Side-chain swaps in a minibinder against bacterial Ala-tRNA(Pro) hydrolase

The target was a bacterial Ala-tRNA(Pro) hydrolase, with the sequence: MLQTQKELLTLLSDIGIEYTNHEHPAVFTVEEAALHQDGIKGAHSKNLFFKDKKKNLFLVVTLADKPIKIKEVAKKIGGNNMSFAKPDLLMEVLGMIPGAVTPFAAVNIKDHEVKIVLDEELMAHDLLNFHPLENTATTTIASDDLVKFLEHCGQSPEIIRL

The starting minibinder had the sequence: MLPLRIDVRPAEMPGYGEVSVFDLTDPNSHDEDNYVYVWQFPLELADQVDRELRDALRRSRTFDEFEERFEDVMERLAGLKFH

Modelled complex:
Amino acid sequence: MLQTQKELLTLLSDIGIEYTNHEHPAVFTVEEAALHQDGIKGAHSKNLFFKDKKKNLFLVVTLADKPIKIKEVAKKIGGNNMSFAKPDLLMEVLGMIPGAVTPFAAVNIKDHEVKIVLDEELMAHDLLNFHPLENTATTTIASDDLVKFLEHCGQSPEIIRL
Amino acid sequence: MLPLRIDVRPAEMPGYGEVSVFDLTDPNSHDEDNYVYVWQFPLELADQVDRELRDALRRSRTFDEFEERFEDVMERLAGLKFH
């Protein structure tokens, strides 16, 4: 599994995705991340990894400051009784620790089906910000390049109005 | 009362607690990975989380009612954890 920002940024370059990378102290919550966002262009995200009662897995990517009701999101994306995945499942599926969750971790998905949902409101922005597998940096890419990256990983993301 | 078990304990992350909810009608409800809900919160709130979720369980007549109350309590006290 890829674990470092260097490995991810090399991959982005190899597939022709332009990026800007900003290093900062480790952040674990949206509130902590906000403290280090000065001077970073583009929309900031939150990336939520869920499991439902049927053991389906979902990676939901939305705006950092957008209010989310897990029950309402579940209805829109076809989850049943969704809850956060525990850290050990997050590591098993995405190779991520809490606070570092990112759609870039799709590169690590091997033996699991994960439904990747991109919020339509987030995707309406030209530039998006995600952690490059480490919560000590923020990488800016074009929104269309997120889809390109996910398709390169063999994923078929769904854009849904959340 | 709904057949749910609520466990509140320290999380692996320092300074955080974890609440897990298990469906007691599931024969595998003893497996800690077989939760129906989990949420992490600041550890100092453990007593409040325990009290408010047990009250929510007592007041709920359906699983959907409890799910809504659970999410409302935890979002207010802890917010979303995985970004």

All structures and binding outcomes described here were computed, not measured.

1. W39Y, made in the starting design as the first template, was predicted to bind far worse. The binder's Trp39, on its third strand, had rested against target Ile70 and Phe84, whereas the mutant could not be placed on the target with confidence. The smaller, more polar tyrosine probably covered this hydrophobic pair less well than tryptophan. The swap was dropped.

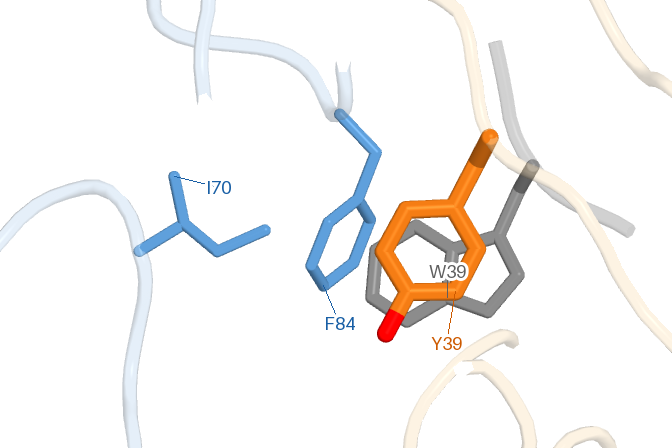
W39Y beside target Ile70 and Phe84, with the old side chain in gray, the new one in orange and target residues in blue. Dashes in these pictures mark polar contacts in a single prediction; a bond that most other predictions lack is treated as absent in the text.

2. W39L+F82V+H83Y brought a large predicted loss and was discarded. Besides replacing the tryptophan, it altered the binder's terminal loop, where Phe82 had lain against target Pro98 and His83 had grazed target Asn47. No reliable complex emerged. Losing the broad indole ring may have been enough, although the three effects could not be separated.

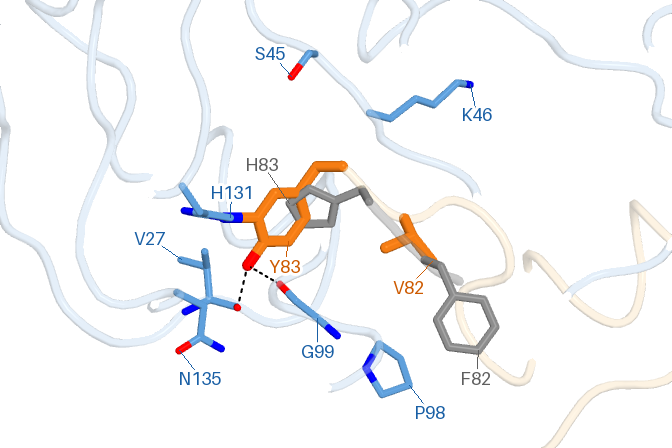
H83Y and F82V, shown with target residues including Val27, Lys46, Pro98 and Gly99.

3. W39Y+E67D was predicted to impair binding, leaving the template as it was. Glu67, on the binder's second helix, had leaned on target Lys71 and hydrogen-bonded to target Asn81; aspartate keeps the charge but has less reach. The loss was less severe than with W39Y alone, but the mutant's placement was too uncertain to show why.

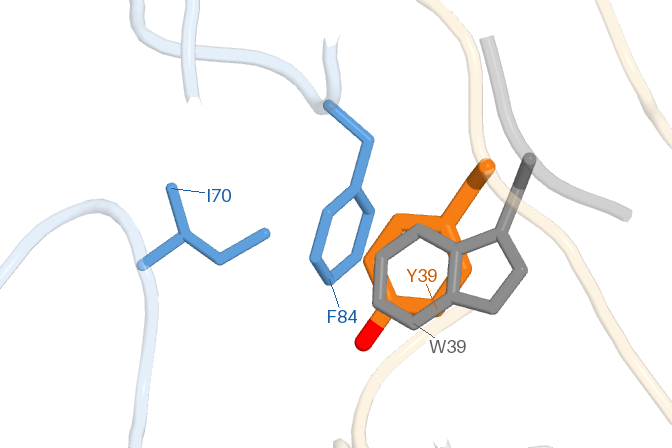
The W39Y swap with target Ile70 and Phe84.

4. With Y37S+W39Y+E75K, predicted binding was sharply reduced, and the mutant was set aside. In the template, Tyr37 had contacted target Ser83 and Glu75 had formed a salt bridge with target Lys69. The mutant had no well-defined binding mode. A lysine facing that target lysine would plausibly be repelled, but W39Y had already caused a large loss on its own.

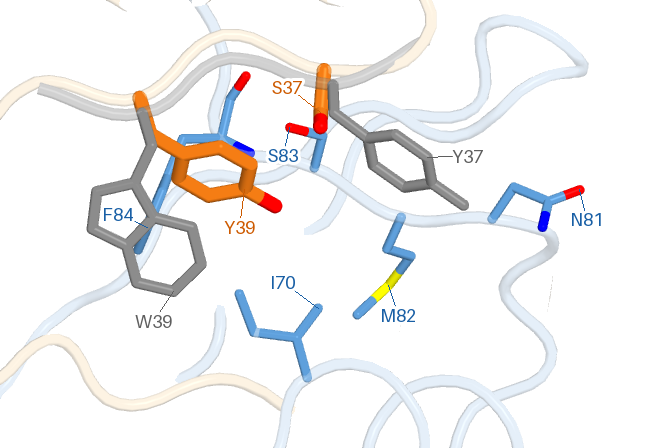
W39Y and Y37S, laid onto the template's pose, with target Ile70, Asn81, Met82, Ser83 and Phe84.

5. V38Y produced a large predicted gain. On the binder's third strand, Val38 had made a backbone hydrogen bond to target Ser83 and sat against target Phe84 and Lys86. Tyrosine preserved these contacts and also reached target Pro87. Aromatic rings pack well against proline, so this extra coverage was the likely source of the gain. The mutant became the template.

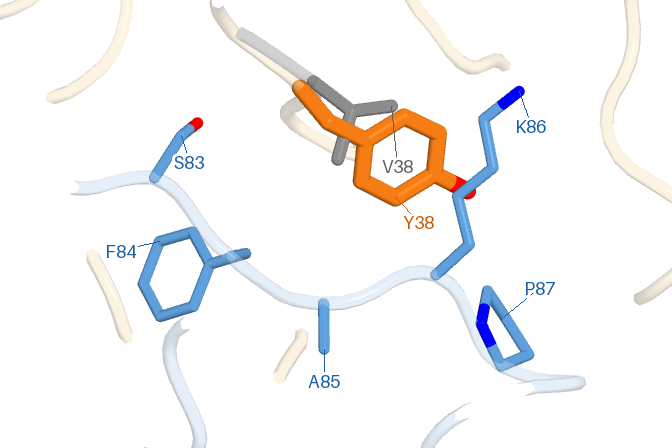
V38Y alongside the target segment from Ser83 to Pro87.

6. The modelled interface deteriorated greatly with Y38E+E67D+L80M, and none of these swaps was kept. Binder Tyr38 had covered target Phe84, Lys86 and Pro87, binder Glu67 had met target Lys71 and Asn81, and binder Leu80 had touched target Ile68 and Phe84. The mutant gave no trustworthy arrangement for comparison. Exchanging the aromatic ring for a carboxylate was a plausible cause, though the other swaps may have contributed.

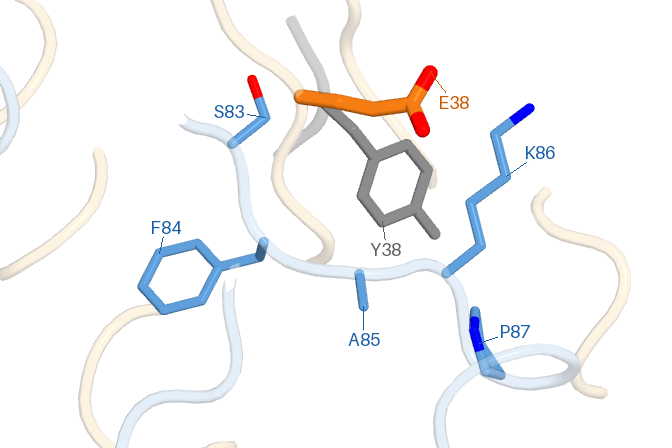
Y38E with target Ser83, Phe84, Ala85, Lys86 and Pro87.

7. E32D+K81Y left predicted binding essentially unchanged, so the template stood. Binder Asp32 kept the hydrogen bond to target Lys86, as might be expected of a backbone contact. Binder Lys81 had touched target Thr29 and formed a salt bridge with target Glu31, whereas tyrosine only brushed target Phe28 and Thr29. Nearby, binder His83 moved from target Phe84 to Val30. The salt bridge thus appeared dispensable, or its loss was offset.

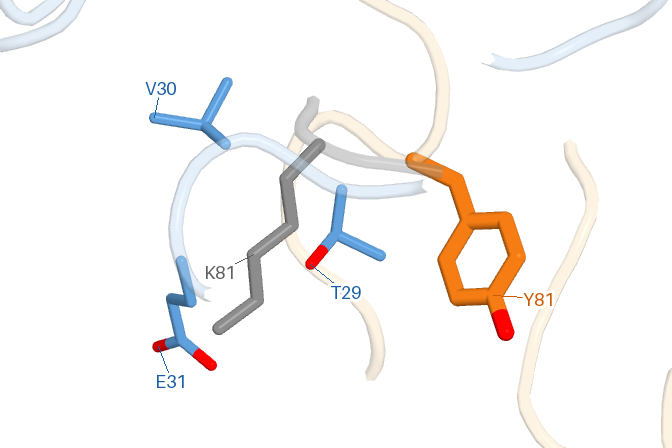
K81Y near target Thr29, Val30 and Glu31.

8. M13Q+L80E was predicted to bind about as well as the template and was not adopted. Binder residue 13 skimmed target Pro98 before and after. Glu80 retained the leucine's contacts with target Ile68 and Phe84, adding packing against target Leu48 and Lys46 and a salt bridge to the latter. Binder Phe82 shifted from target Thr29 to Pro98. The new charge pair may have repaid the cost of putting a carboxylate among hydrophobic residues.

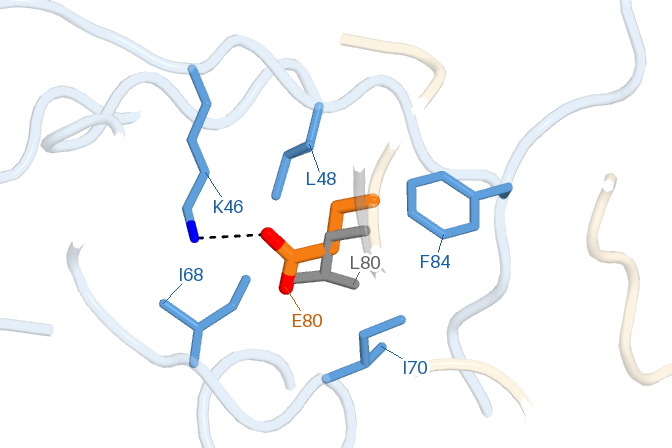
L80E among target Lys46, Leu48, Ile68, Ile70 and Phe84.

9. Y38S+L80V+F82M was predicted to bind far worse and went no further. The template's Leu80 had contacted target Ile68 and Phe84, and its Phe82 target Thr29, but the mutant's position could not be established. Serine is much too short to span target Phe84, Lys86 and Pro87 as binder Tyr38 had, which made that swap the leading suspect without isolating it.

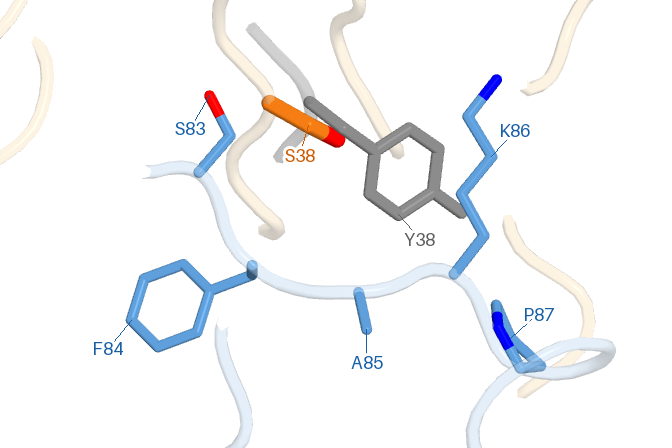
Y38S and the target stretch from Ser83 to Pro87.

10. The modelled interface improved with Q40M+E68D, which became the template. On the binder's third strand, Gln40 had only grazed target Pro87 and Pro98, while methionine settled against Pro87. On the second helix, Glu68 had lacked a steady partner, while aspartate formed a salt bridge with target Lys71, as binder Asp64 now also did. Binder Phe82 and His83 lost their respective contacts with target Thr29 and Phe84. Either the nonpolar packing or the charge pairing, or both, could have supplied the gain.

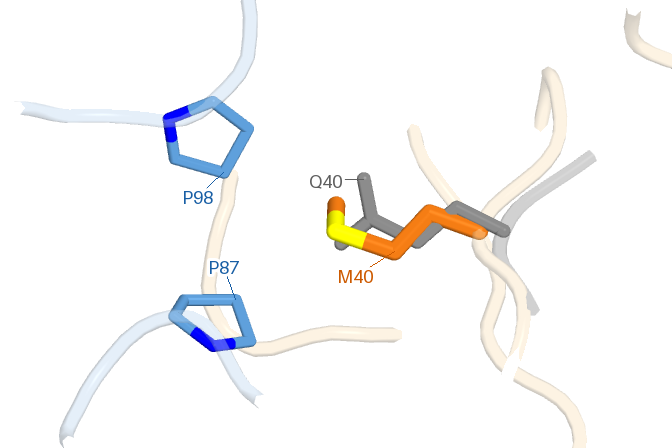
Q40M with target Pro87 and Pro98.

11. D33S+V36L+E75Q was predicted to improve binding, and all three swaps were carried forward. Binder residue 33 lost its backbone hydrogen bond to target Lys51, but binder Tyr35 gained one, and Leu36 remained as peripheral as the valine had been. Gln75 traded the salt bridge with target Lys69 for a hydrogen bond to the backbone of target Ile68. Elsewhere in the binder, Glu32 gained a salt bridge with target Lys86, Tyr37 hydrogen-bonded to target Asn81, and Met13 left target Pro98. The benefit may have come from this rearranged polar network, but no single swap could be credited.

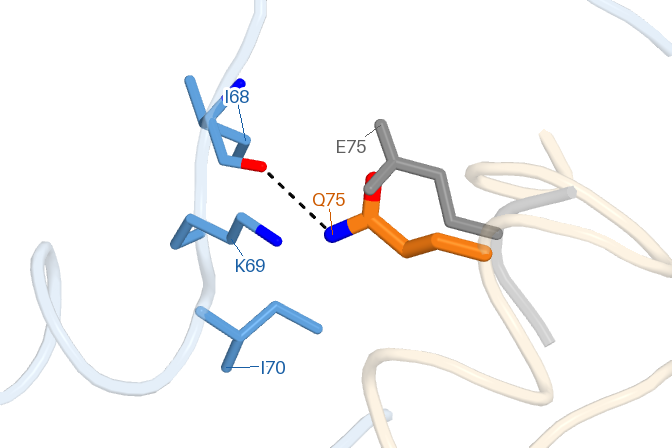
E75Q beside target Ile68, Lys69 and Ile70.

12. L80V made no appreciable difference to predicted binding, and leucine was retained. Binder Leu80 had contacted target Lys46, Ile68, Ile70 and Phe84; valine met Leu48 and Phe84. Binder Lys81 gained a backbone-to-backbone hydrogen bond with target Val30 and a salt bridge with target Glu31, while binder Phe82 left target Phe28. Binder Glu67 replaced Tyr37 as the partner of target Asn81. The terminal loop seemed able to compensate for the smaller side chain.

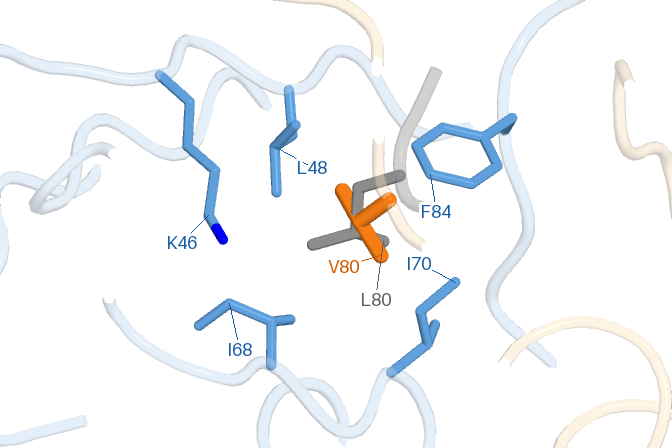
L80V with target Lys46, Leu48, Ile68, Ile70 and Phe84.

13. S20E+Y38N gave a predicted loss and was rejected. On the binder's second strand, Glu20 replaced the serine's hydrogen bond to target Lys86 with packing and a salt bridge, but binder Glu32 lost both its bonds to that lysine. Asn38 still contacted target Ser83 and Lys86, yet no longer reached Pro87. Binder Met40 left target Pro98, and binder Leu36 gained contact with target Asn81. The new salt bridge apparently just displaced an existing one, leaving little to make up for the missing ring.

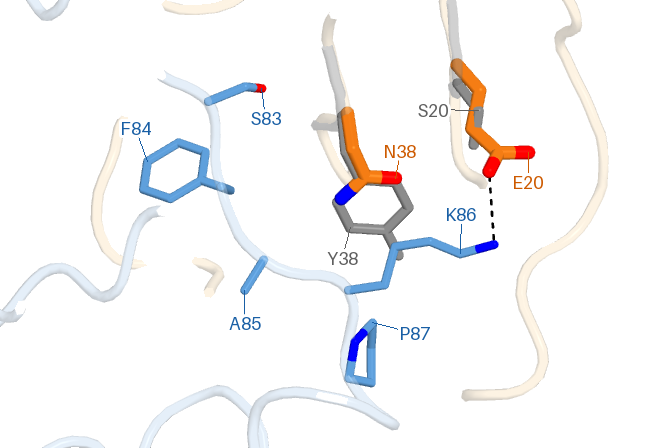
Y38N and S20E with the target segment from Ser83 to Pro87.

14. Under M13W+Y38F, predicted binding held about level, and the template was kept. Binder residue 13 moved from target Phe28 to Ile97 and Pro98, while binder Met40 lost its contact with that proline. Phe38 maintained the backbone hydrogen bond to target Ser83 and the packing against Lys86 and Pro87, and also met target Phe84. This suggested that the ring, more than the hydroxyl, accounted for the value of tyrosine here.

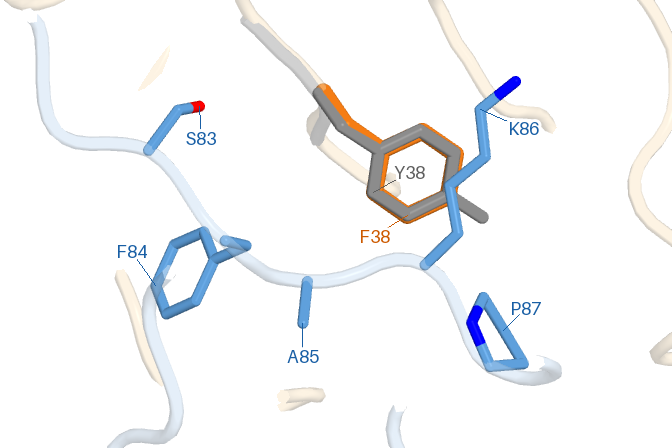
Y38F beside target Ser83, Phe84, Ala85, Lys86 and Pro87.

15. R69L+H83V yielded neither a clear predicted gain nor a loss and was not carried forward. Binder residue 69, on the second helix, had no stable target contact in either form. Binder His83 had lightly touched target Asn47 and Val101, whereas valine lay against target Lys46. Binder Glu67 gained a hydrogen bond to target Asn81, and binder Phe82 lost contact with target Phe28. Neither swapped position appeared central to the interface.

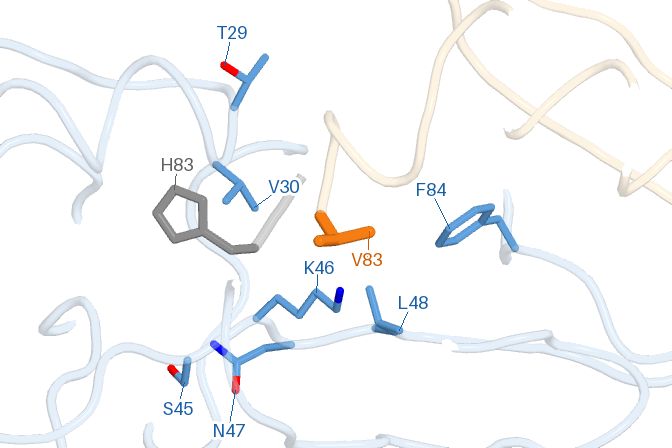
H83V with target residues including Val30, Lys46, Asn47 and Phe84.

The best design overall was mutant 11, which carried D33S+V36L+V38Y+Q40M+E68D+E75Q and was predicted to bind far better than the start, with a confidently modelled interface. Its sequence was: MLPLRIDVRPAEMPGYGEVSVFDLTDPNSHDESNYLYYWMFPLELADQVDRELRDALRRSRTFDEFEDRFEDVMQRLAGLKFH

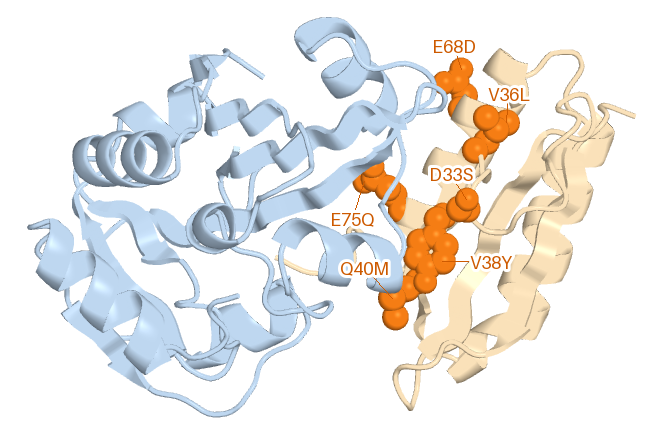
The final complex, with the target in pale blue, the binder in pale orange and the side chains that differ from the start as orange spheres.

Above all, the predictions favored two adjacent aromatic residues on the binder's third strand. Position 39 was best served by tryptophan against target Ile70 and Phe84. Position 38 called for tyrosine, or apparently phenylalanine, lying over target Lys86 and Pro87 while its backbone bonded to target Ser83. Methionine at position 40 added nonpolar contact with a target proline, though its contribution was never isolated.

Around this core, the favored design met the target's lysines with acidic side chains: binder Glu32 with Lys86, Asp64 and Asp68 with Lys71, and Asp72 with Lys69. Binder Tyr35, Glu71 and Gln75 supplied hydrogen bonds to the target backbone. Binder positions 13, 69, 80, 81 and 83 tolerated some swaps without predicted benefit, and an added salt bridge did not guarantee a gain. The changes to avoid were tyrosine or leucine in place of Trp39, and small polar or acidic residues at position 38. Every mutant carrying one was predicted to bind worse, although only W39Y was examined alone.